# Mutating a nanobody against the V-type domain of MXRA8

The target is the Ig-like V-type domain of matrix remodeling-associated protein 8 (MXRA8) from Xenopus laevis. The site is mostly β-strand surface, including Thr9, Ile11, Thr13, Gln18, Gly19, Phe20 and Val93. Beside these lie the loop residues Thr22, Glu24, Tyr26, Arg27 and Asn89, and the helical Asp87.

Target sequence: PESVVVSVTNISTHVGDQGFLTCESYRMVWTQDNLMDRQRVVHWDLYNSQGVYRGERLLDMFSAGEQRIYKDYNQRRISVSESAFQDGNFSLVIKDVSMIDQGLYSCNLHHHYCHLDETVRVQLNIT

The binder is a nanobody of 113 residues, numbered sequentially along the chain and not by an antibody scheme.

Starting design: DVQLQASGGGSVQAGGSLRLSCVASQNISSFLMMGWYRQVPGSQRERVALITINGIIYAGSVEGRFTISRDNAKNSIYLQMNNLKPEDSAVYYCRALGNSGYWGQGTQVTVSS

A model of the two together, with the target as the first chain:
Amino acid sequence: PESVVVSVTNISTHVGDQGFLTCESYRMVWTQDNLMDRQRVVHWDLYNSQGVYRGERLLDMFSAGEQRIYKDYNQRRISVSESAFQDGNFSLVIKDVSMIDQGLYSCNLHHHYCHLDETVRVQLNIT
Amino acid sequence: DVQLQASGGGSVQAGGSLRLSCVASQNISSFLMMGWYRQVPGSQRERVALITINGIIYAGSVEGRFTISRDNAKNSIYLQMNNLKPEDSAVYYCRALGNSGYWGQGTQVTVSS
């Protein structure tokens, strides 16, 4: 099989505006309609540098519908579509961005049983 | 409840051009993203060009050759495809994302060498 090419998308957002960090996969392994399946998860992590040495987990969502947002500051501020595992849209919406939101974001799709991973990275620049 | 109508596909020789159009049934200024995706049989849909609230994103394979644009008055987005290559042959789909996600019907693009 061919290696997975991970590209970094750069976007810019003004302070106070809304950020839309794209992450999509339309493979059937991610989008099968199984509401009781807890085997698929999306993680959104924020990294301070190119080294990706440490990541800060922002949000998880499991295919069964459970979502976790790890910081009080982000409650009601960040979201991923509740239908992500039906339509392949795992994009992160961040409301009212500020300078603390600047950084490298990683969207990680993981399948626990298949040990399959897919990663999309987005650099968010705040102006 | 949002309908997207894609058109403009067809057959062209390598090096040629086509312009795809996608008309939405409602005001497009409220969407977080609209864009074009393509799919070859047996493969997943892949991103081609997006207009998002944070800017325009192109797939590397089309950058410099394709241009996405938006006309809010006509509730439309367009994809100008120049210097077409056989590898660009696919069904092209329009997508819009707002509170919900919507797909249009595909339009076939065929590029012969």

All structures and binding outcomes here are computed predictions, not measurements.

At the start, residues from all three CDRs gather around the target's Phe20, while the nanobody's framework meets Glu24, Tyr26 and Arg27. Each trial mutates the best design so far, called the parent, and is compared with it. Mutations are always in the binder.

## Trial 1: T52I and R95G

Thr52 in CDR2 rests against the target's Phe20, and Arg95 in CDR3 forms a salt bridge with the target's Asp87. With T52I and R95G together, predicted affinity is far lower, and no reliable binding pose emerges. Glycine cannot make the salt bridge, and isoleucine may crowd Phe20, but the pair does not reveal which matters more.

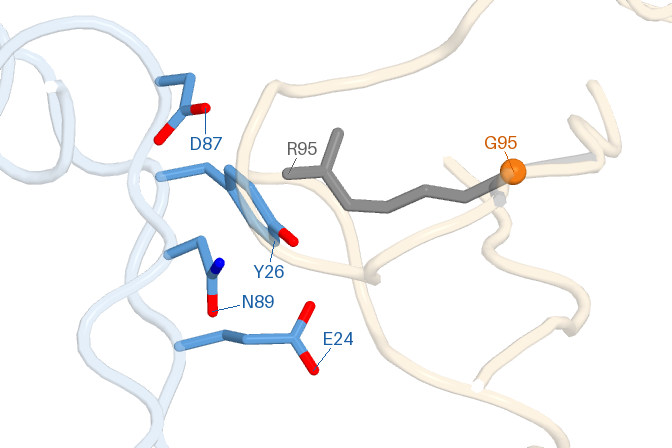
R95G overlaid on the parent's pose, with the old side chain gray, the new one orange, and target residues Glu24, Tyr26, Asp87 and Asn89 blue. Each close-up shows one of several predicted models, with close polar atoms joined by dashes; the discussion ignores those that don't recur across predictions.

## Trial 2: L32I

Leu32 in CDR1 lies against the target's Phe20 and Val93. Its isomer isoleucine is predicted to be very harmful here, leaving the complex without a dependable pose. Since the two are equally large and similarly hydrophobic, shape is the likely cause: isoleucine branches at the β-carbon, moving bulk toward the backbone.

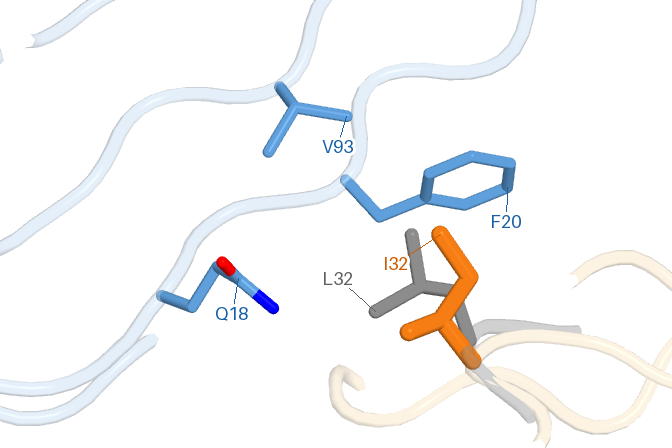
L32I overlaid on the parent's pose, near target Gln18, Phe20 and Val93.

## Trial 3: S100R

Ser100 in CDR3 has no persistent contact with the target. The S100R variant is expected to be a stronger binder and becomes the parent. Arg100 makes no lasting contact either, so the contacts do not explain the gain.

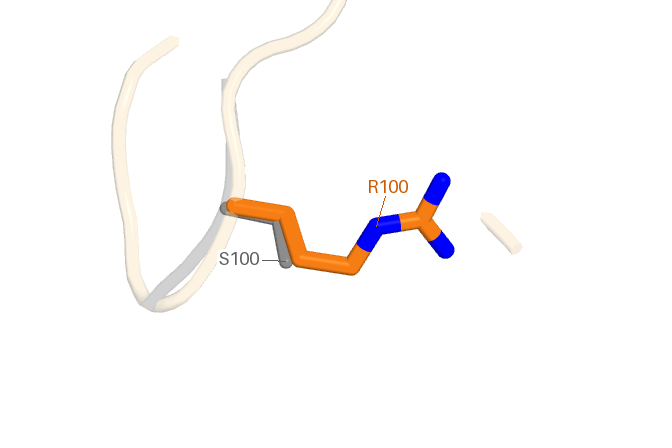
S100R, with no target residue close enough to be drawn.

## Trial 4: N54K and L97H

Asn54 in CDR2 packs against the target's Ile11 and Gly19, and hydrogen-bonds to Thr13 and the backbone of Gln18 and Phe20. Leu97 in CDR3 now only grazes the target's Phe20 and Asn89. Combining N54K with L97H gives a much lower predicted affinity and no convincing pose. Lysine probably cannot reproduce the hydrogen bonds of a short amide, though the more polar histidine beside Phe20 could share the blame.

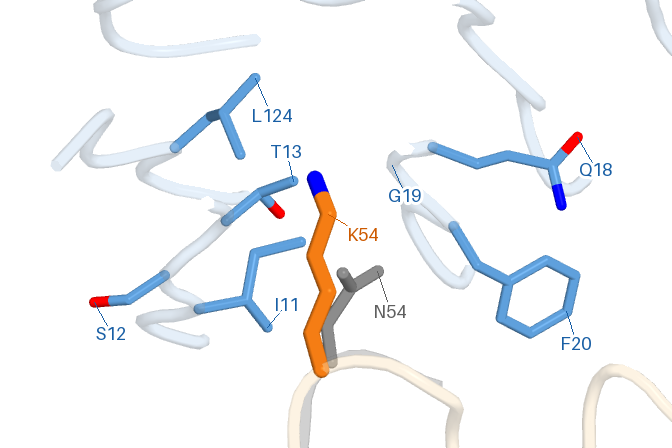
N54K overlaid on the parent's pose, near target Ile11, Thr13, Gln18, Gly19 and Phe20.

## Trial 5: T52Y and I53R

Both Thr52 and Ile53 in CDR2 touch the target's Phe20, and Ile53 also reaches Gln18. The double mutant is expected to be a far weaker binder, and its placement on the target is uncertain. Tyrosine adds considerable bulk and arginine puts a charge into a hydrophobic contact, so either could disturb the packing around Phe20.

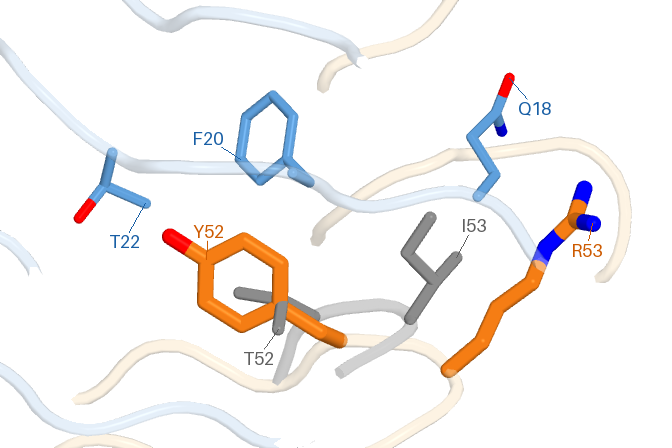
T52Y and I53R overlaid on the parent's pose, near target Gln18, Phe20 and Thr22.

## Trial 6: L97I

Leu97 sits at the margin of contact with the target's Phe20 and Asn89. Replacing it with isoleucine is predicted to be helpful, and the mutation is carried forward. Ile97 packs properly against both residues, suggesting that its β-branch fills space that leucine leaves open. The same swap has the opposite effect at position 32, so even a conservative mutation must be judged in its own surroundings.

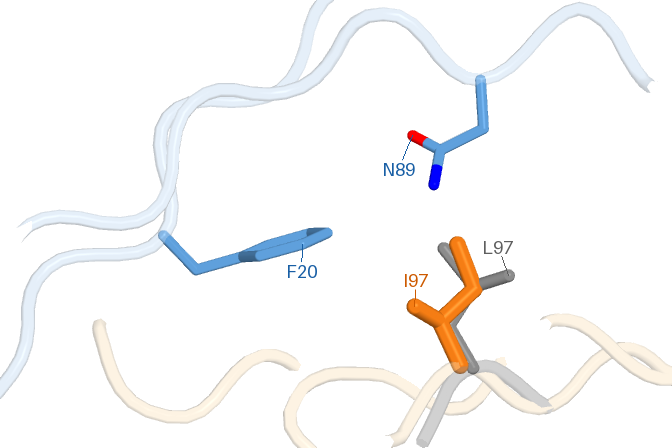
L97I beside target Phe20 and Asn89.

## Trial 7: L50F

Leu50 in CDR2 just brushes the target's Thr22. With phenylalanine in its place, predicted affinity is much lower. Phe50 does pack against Thr22, but the framework pays for it: the binder's Tyr37 stops packing on Glu24, and its Gln44 loses both its contact with Tyr26 and its hydrogen bond to the Arg27 backbone. The rigid ring may act as a wedge, prying the framework away from that target loop.

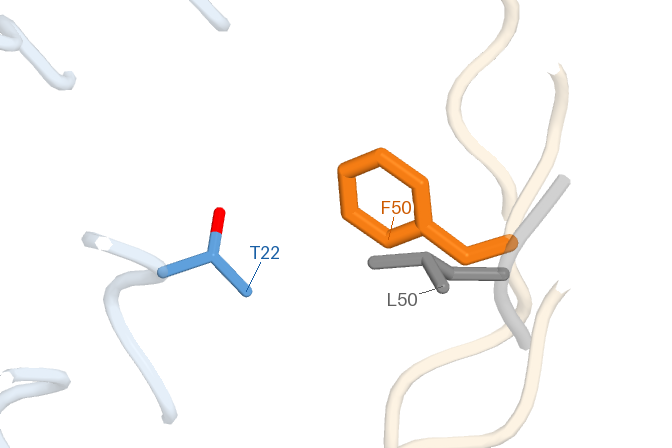
L50F beside target Thr22.

## Trial 8: L32Y and G101A

In the current parent, Leu32 contacts only the target's Phe20, and Gly101 in CDR3 makes no consistent contact. L32Y with G101A is expected to give a stronger binder, and both enter the parent.

Tyr32 spans Phe20 and Val93, while Ala101 packs against the target's Asp87. Elsewhere, the binder's Arg95 gains a salt bridge with Glu24, and its Gln44 gives up the hydrogen bond to the Arg27 backbone. The aromatic ring plausibly covers the hydrophobic patch better, and alanine may steady CDR3, but the credit cannot be divided between them.

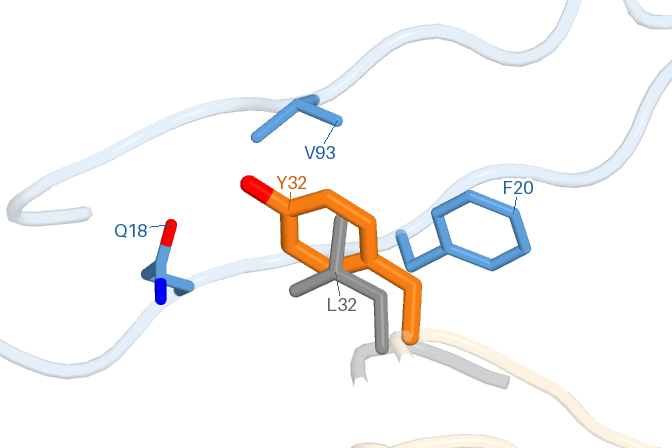
L32Y beside target Gln18, Phe20 and Val93.

## Trial 9: Y32F and L50M

Tyr32 covers the target's Phe20 and Val93, while Leu50 lightly touches Thr22 and Glu24. Together, Y32F and L50M are predicted to be harmless but bring no clear gain, so the parent stays. Phe32 keeps both contacts, and Met50 packs on Thr22. Unless the two effects cancel, the tyrosine hydroxyl is dispensable, and flexible methionine fits where a rigid ring does not.

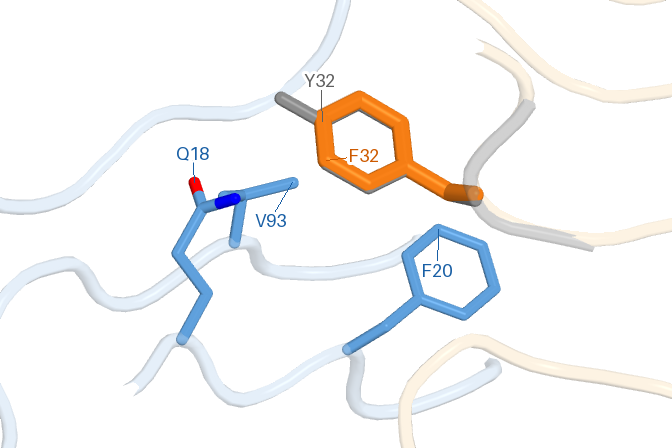
Y32F beside target Gln18, Phe20 and Val93.

## Trial 10: Y32G

Y32G removes the side chain that lies across the target's Phe20 and Val93. Predicted affinity falls steeply, and no trustworthy pose remains. The likely reason is that the hydrophobic patch is left uncovered, perhaps compounded by a more flexible CDR1.

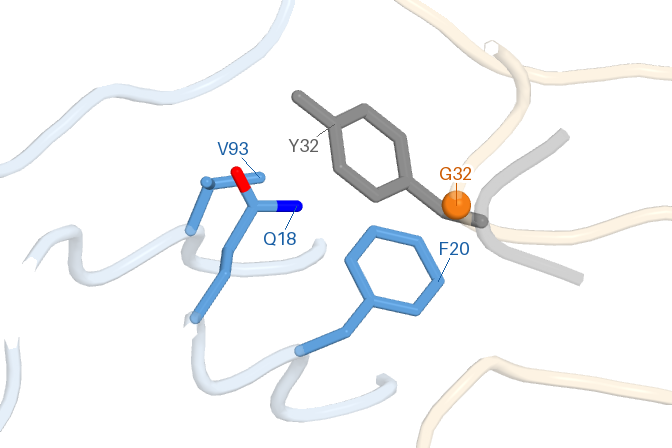
Y32G beside target Gln18, Phe20 and Val93.

## Trial 11: L50E

Leu50, in glancing contact with the target's Thr22 and Glu24, becomes glutamate. This is predicted to be severely harmful, with no well-defined complex. A carboxylate here would probably be partly buried and repelled by Glu24. A residue that contributes little contact can still restrict what may replace it.

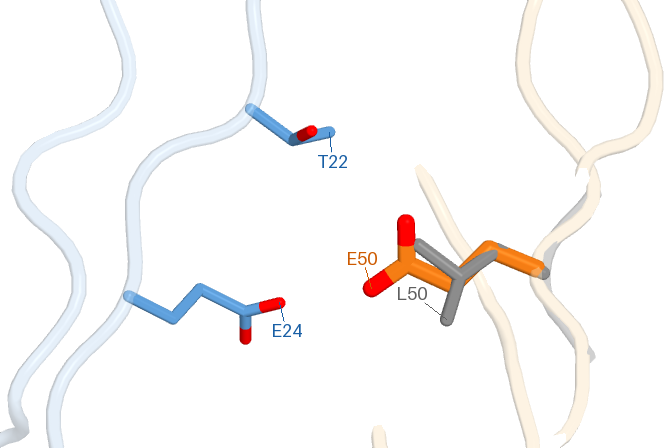
L50E overlaid on the parent's pose, near target Thr22 and Glu24.

## Trial 12: Y32I

Isoleucine now replaces the Tyr32 ring that bridges the target's Phe20 and Val93. The variant is expected to be a much weaker binder. Ile32 still touches Phe20 but no longer reaches Val93. Together with trial 2, this suggests that the position needs bulk farther from the backbone, which leucine and the aromatic residues provide.

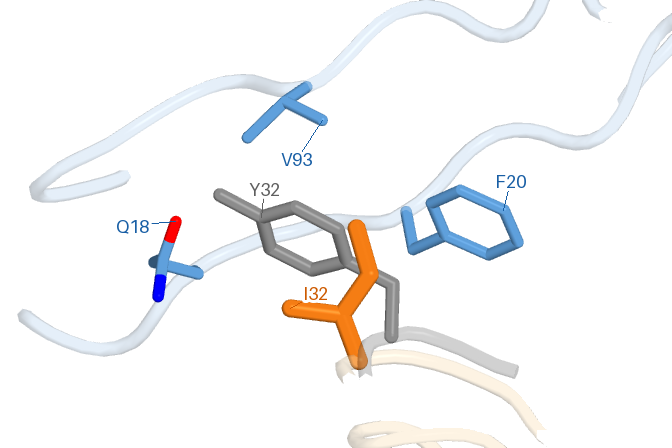
Y32I beside target Gln18, Phe20 and Val93.

## Trial 13: T52P and I53N

These mutations alter Thr52, which meets the target's Phe20, and Ile53, which meets both Phe20 and Gln18. Predicted affinity is far lower for the pair, and the binding mode is unresolved. Proline may distort CDR2 and displace the neighboring Asn54, while asparagine at 53 offers Phe20 less nonpolar surface. Neither effect is isolated.

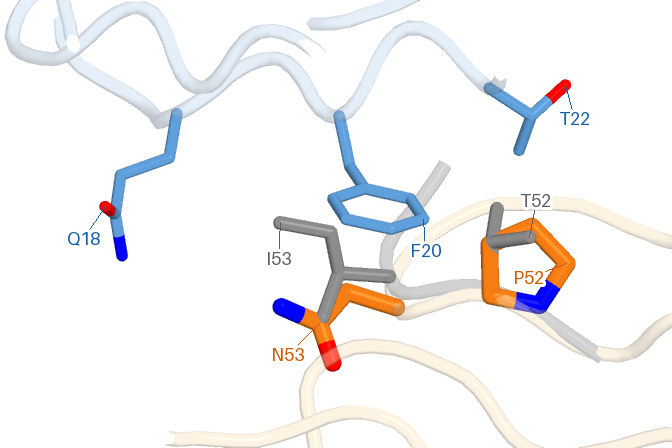
T52P and I53N overlaid on the parent's pose, near target Gln18, Phe20 and Thr22.

## Trial 14: Y32V and I57T

Tyr32 rests on the target's Phe20 and Val93, and Ile57 in CDR2 on its Thr9. Shortening both, to valine and threonine, is predicted to be very harmful and yields no credible pose. Valine is short and β-branched, so it could account for the result given how isoleucine fares at 32. The importance of Ile57 therefore remains open.

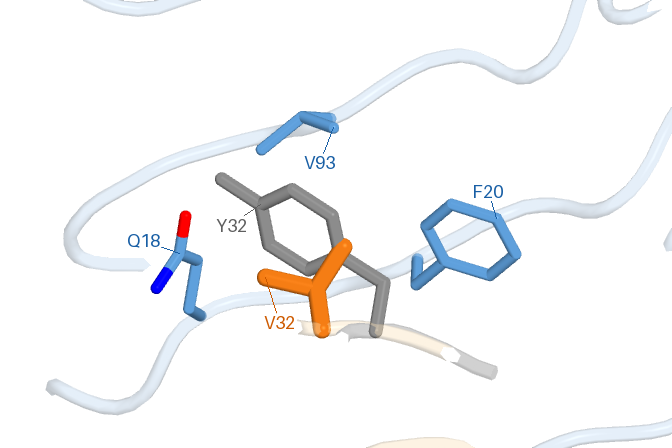
Y32V beside target Gln18, Phe20 and Val93.

## Trial 15: I53E

Ile53, packed against the target's Gln18 and Phe20, changes to glutamate with no accompanying mutation. A far weaker binder is expected, and the nanobody finds no settled position. Glutamate would probably have to shed water beside an aromatic ring with no compensating charge. A need for nonpolar packing here also fits the double mutants carrying arginine or asparagine at 53.

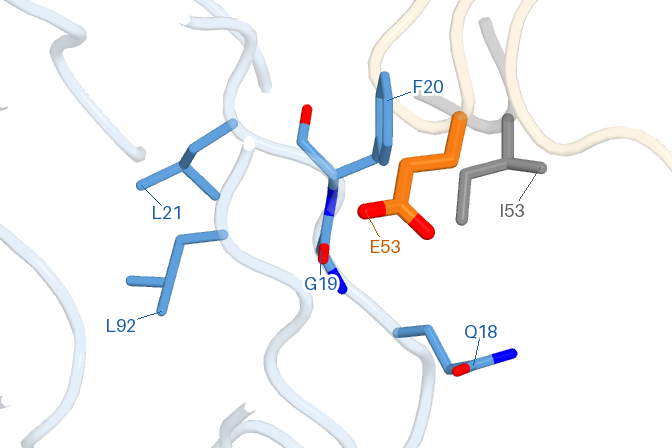
I53E overlaid on the parent's pose, near target Gln18, Gly19 and Phe20.

## Trial 16: N54M

Methionine replaces Asn54, which packs on the target's Ile11 and Gly19 and hydrogen-bonds to Thr13 and the Gln18 and Phe20 backbone. Predicted affinity is lower, and the parent is retained. Met54 fits against Ile11, Thr13, Gly19 and Phe20, but the hydrogen bonds are gone. Nonpolar packing appears to make up only part of their value.

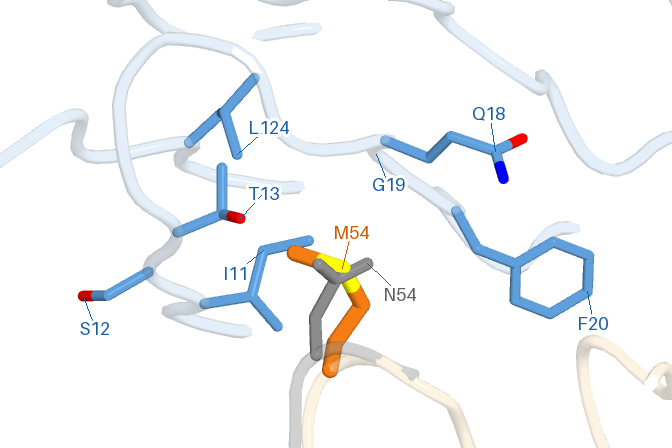
N54M beside target Ile11, Thr13, Gln18, Gly19 and Phe20.

## The best design

The best design is the one from trial 8, carrying L32Y, L97I, S100R and G101A. Its predicted affinity is far higher than that of the starting nanobody, and its interface is modelled with confidence.

Final sequence: DVQLQASGGGSVQAGGSLRLSCVASQNISSFYMMGWYRQVPGSQRERVALITINGIIYAGSVEGRFTISRDNAKNSIYLQMNNLKPEDSAVYYCRAIGNRAYWGQGTQVTVSS

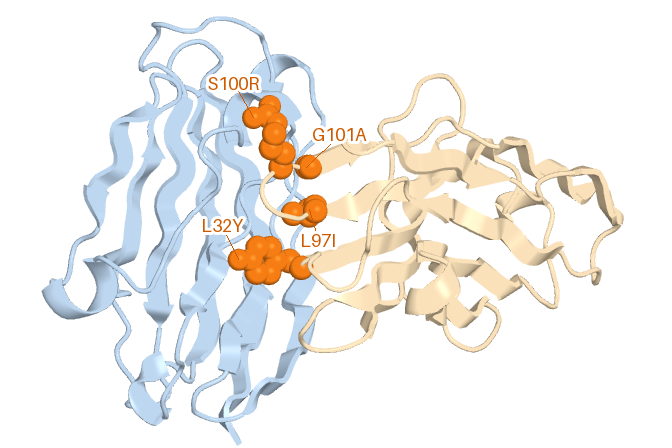
The whole final complex, with the target pale blue, the binder pale orange, and side chains that differ from the start as orange spheres.

## What this target wants from a binder

The predictions favor close, largely hydrophobic packing around the target's Phe20, supplied by the binder's Tyr32, Met33, Thr52, Ile53 and Ile97. Position 32 does best with an aromatic ring that also reaches Val93, and poorly with glycine or β-branched residues. Position 97 prefers isoleucine to leucine, and 53 should stay nonpolar. Threonine is the safe choice at 52, although it is only ever mutated alongside another residue.

Polar contacts flank this core. The binder's Asn54 is worth keeping for its hydrogen bonds to Thr13 and the target backbone, and its Arg95 pairs with Glu24 while hydrogen-bonding to the Asp87 backbone. In the framework, Tyr37 holds Glu24, Arg47 hydrogen-bonds to Thr22, Trp103 packs on Tyr26 and Gln44 on Arg27, though none of these is tested by mutation. Ala101 adds a small contact with Asp87, and Arg100 is favored for reasons the contacts do not show.

At position 50, the predictions favor leucine or methionine. They argue against a rigid ring there, against glutamate at 50 or 53, and against gaining one local contact at the expense of the framework's hold on the Glu24 loop.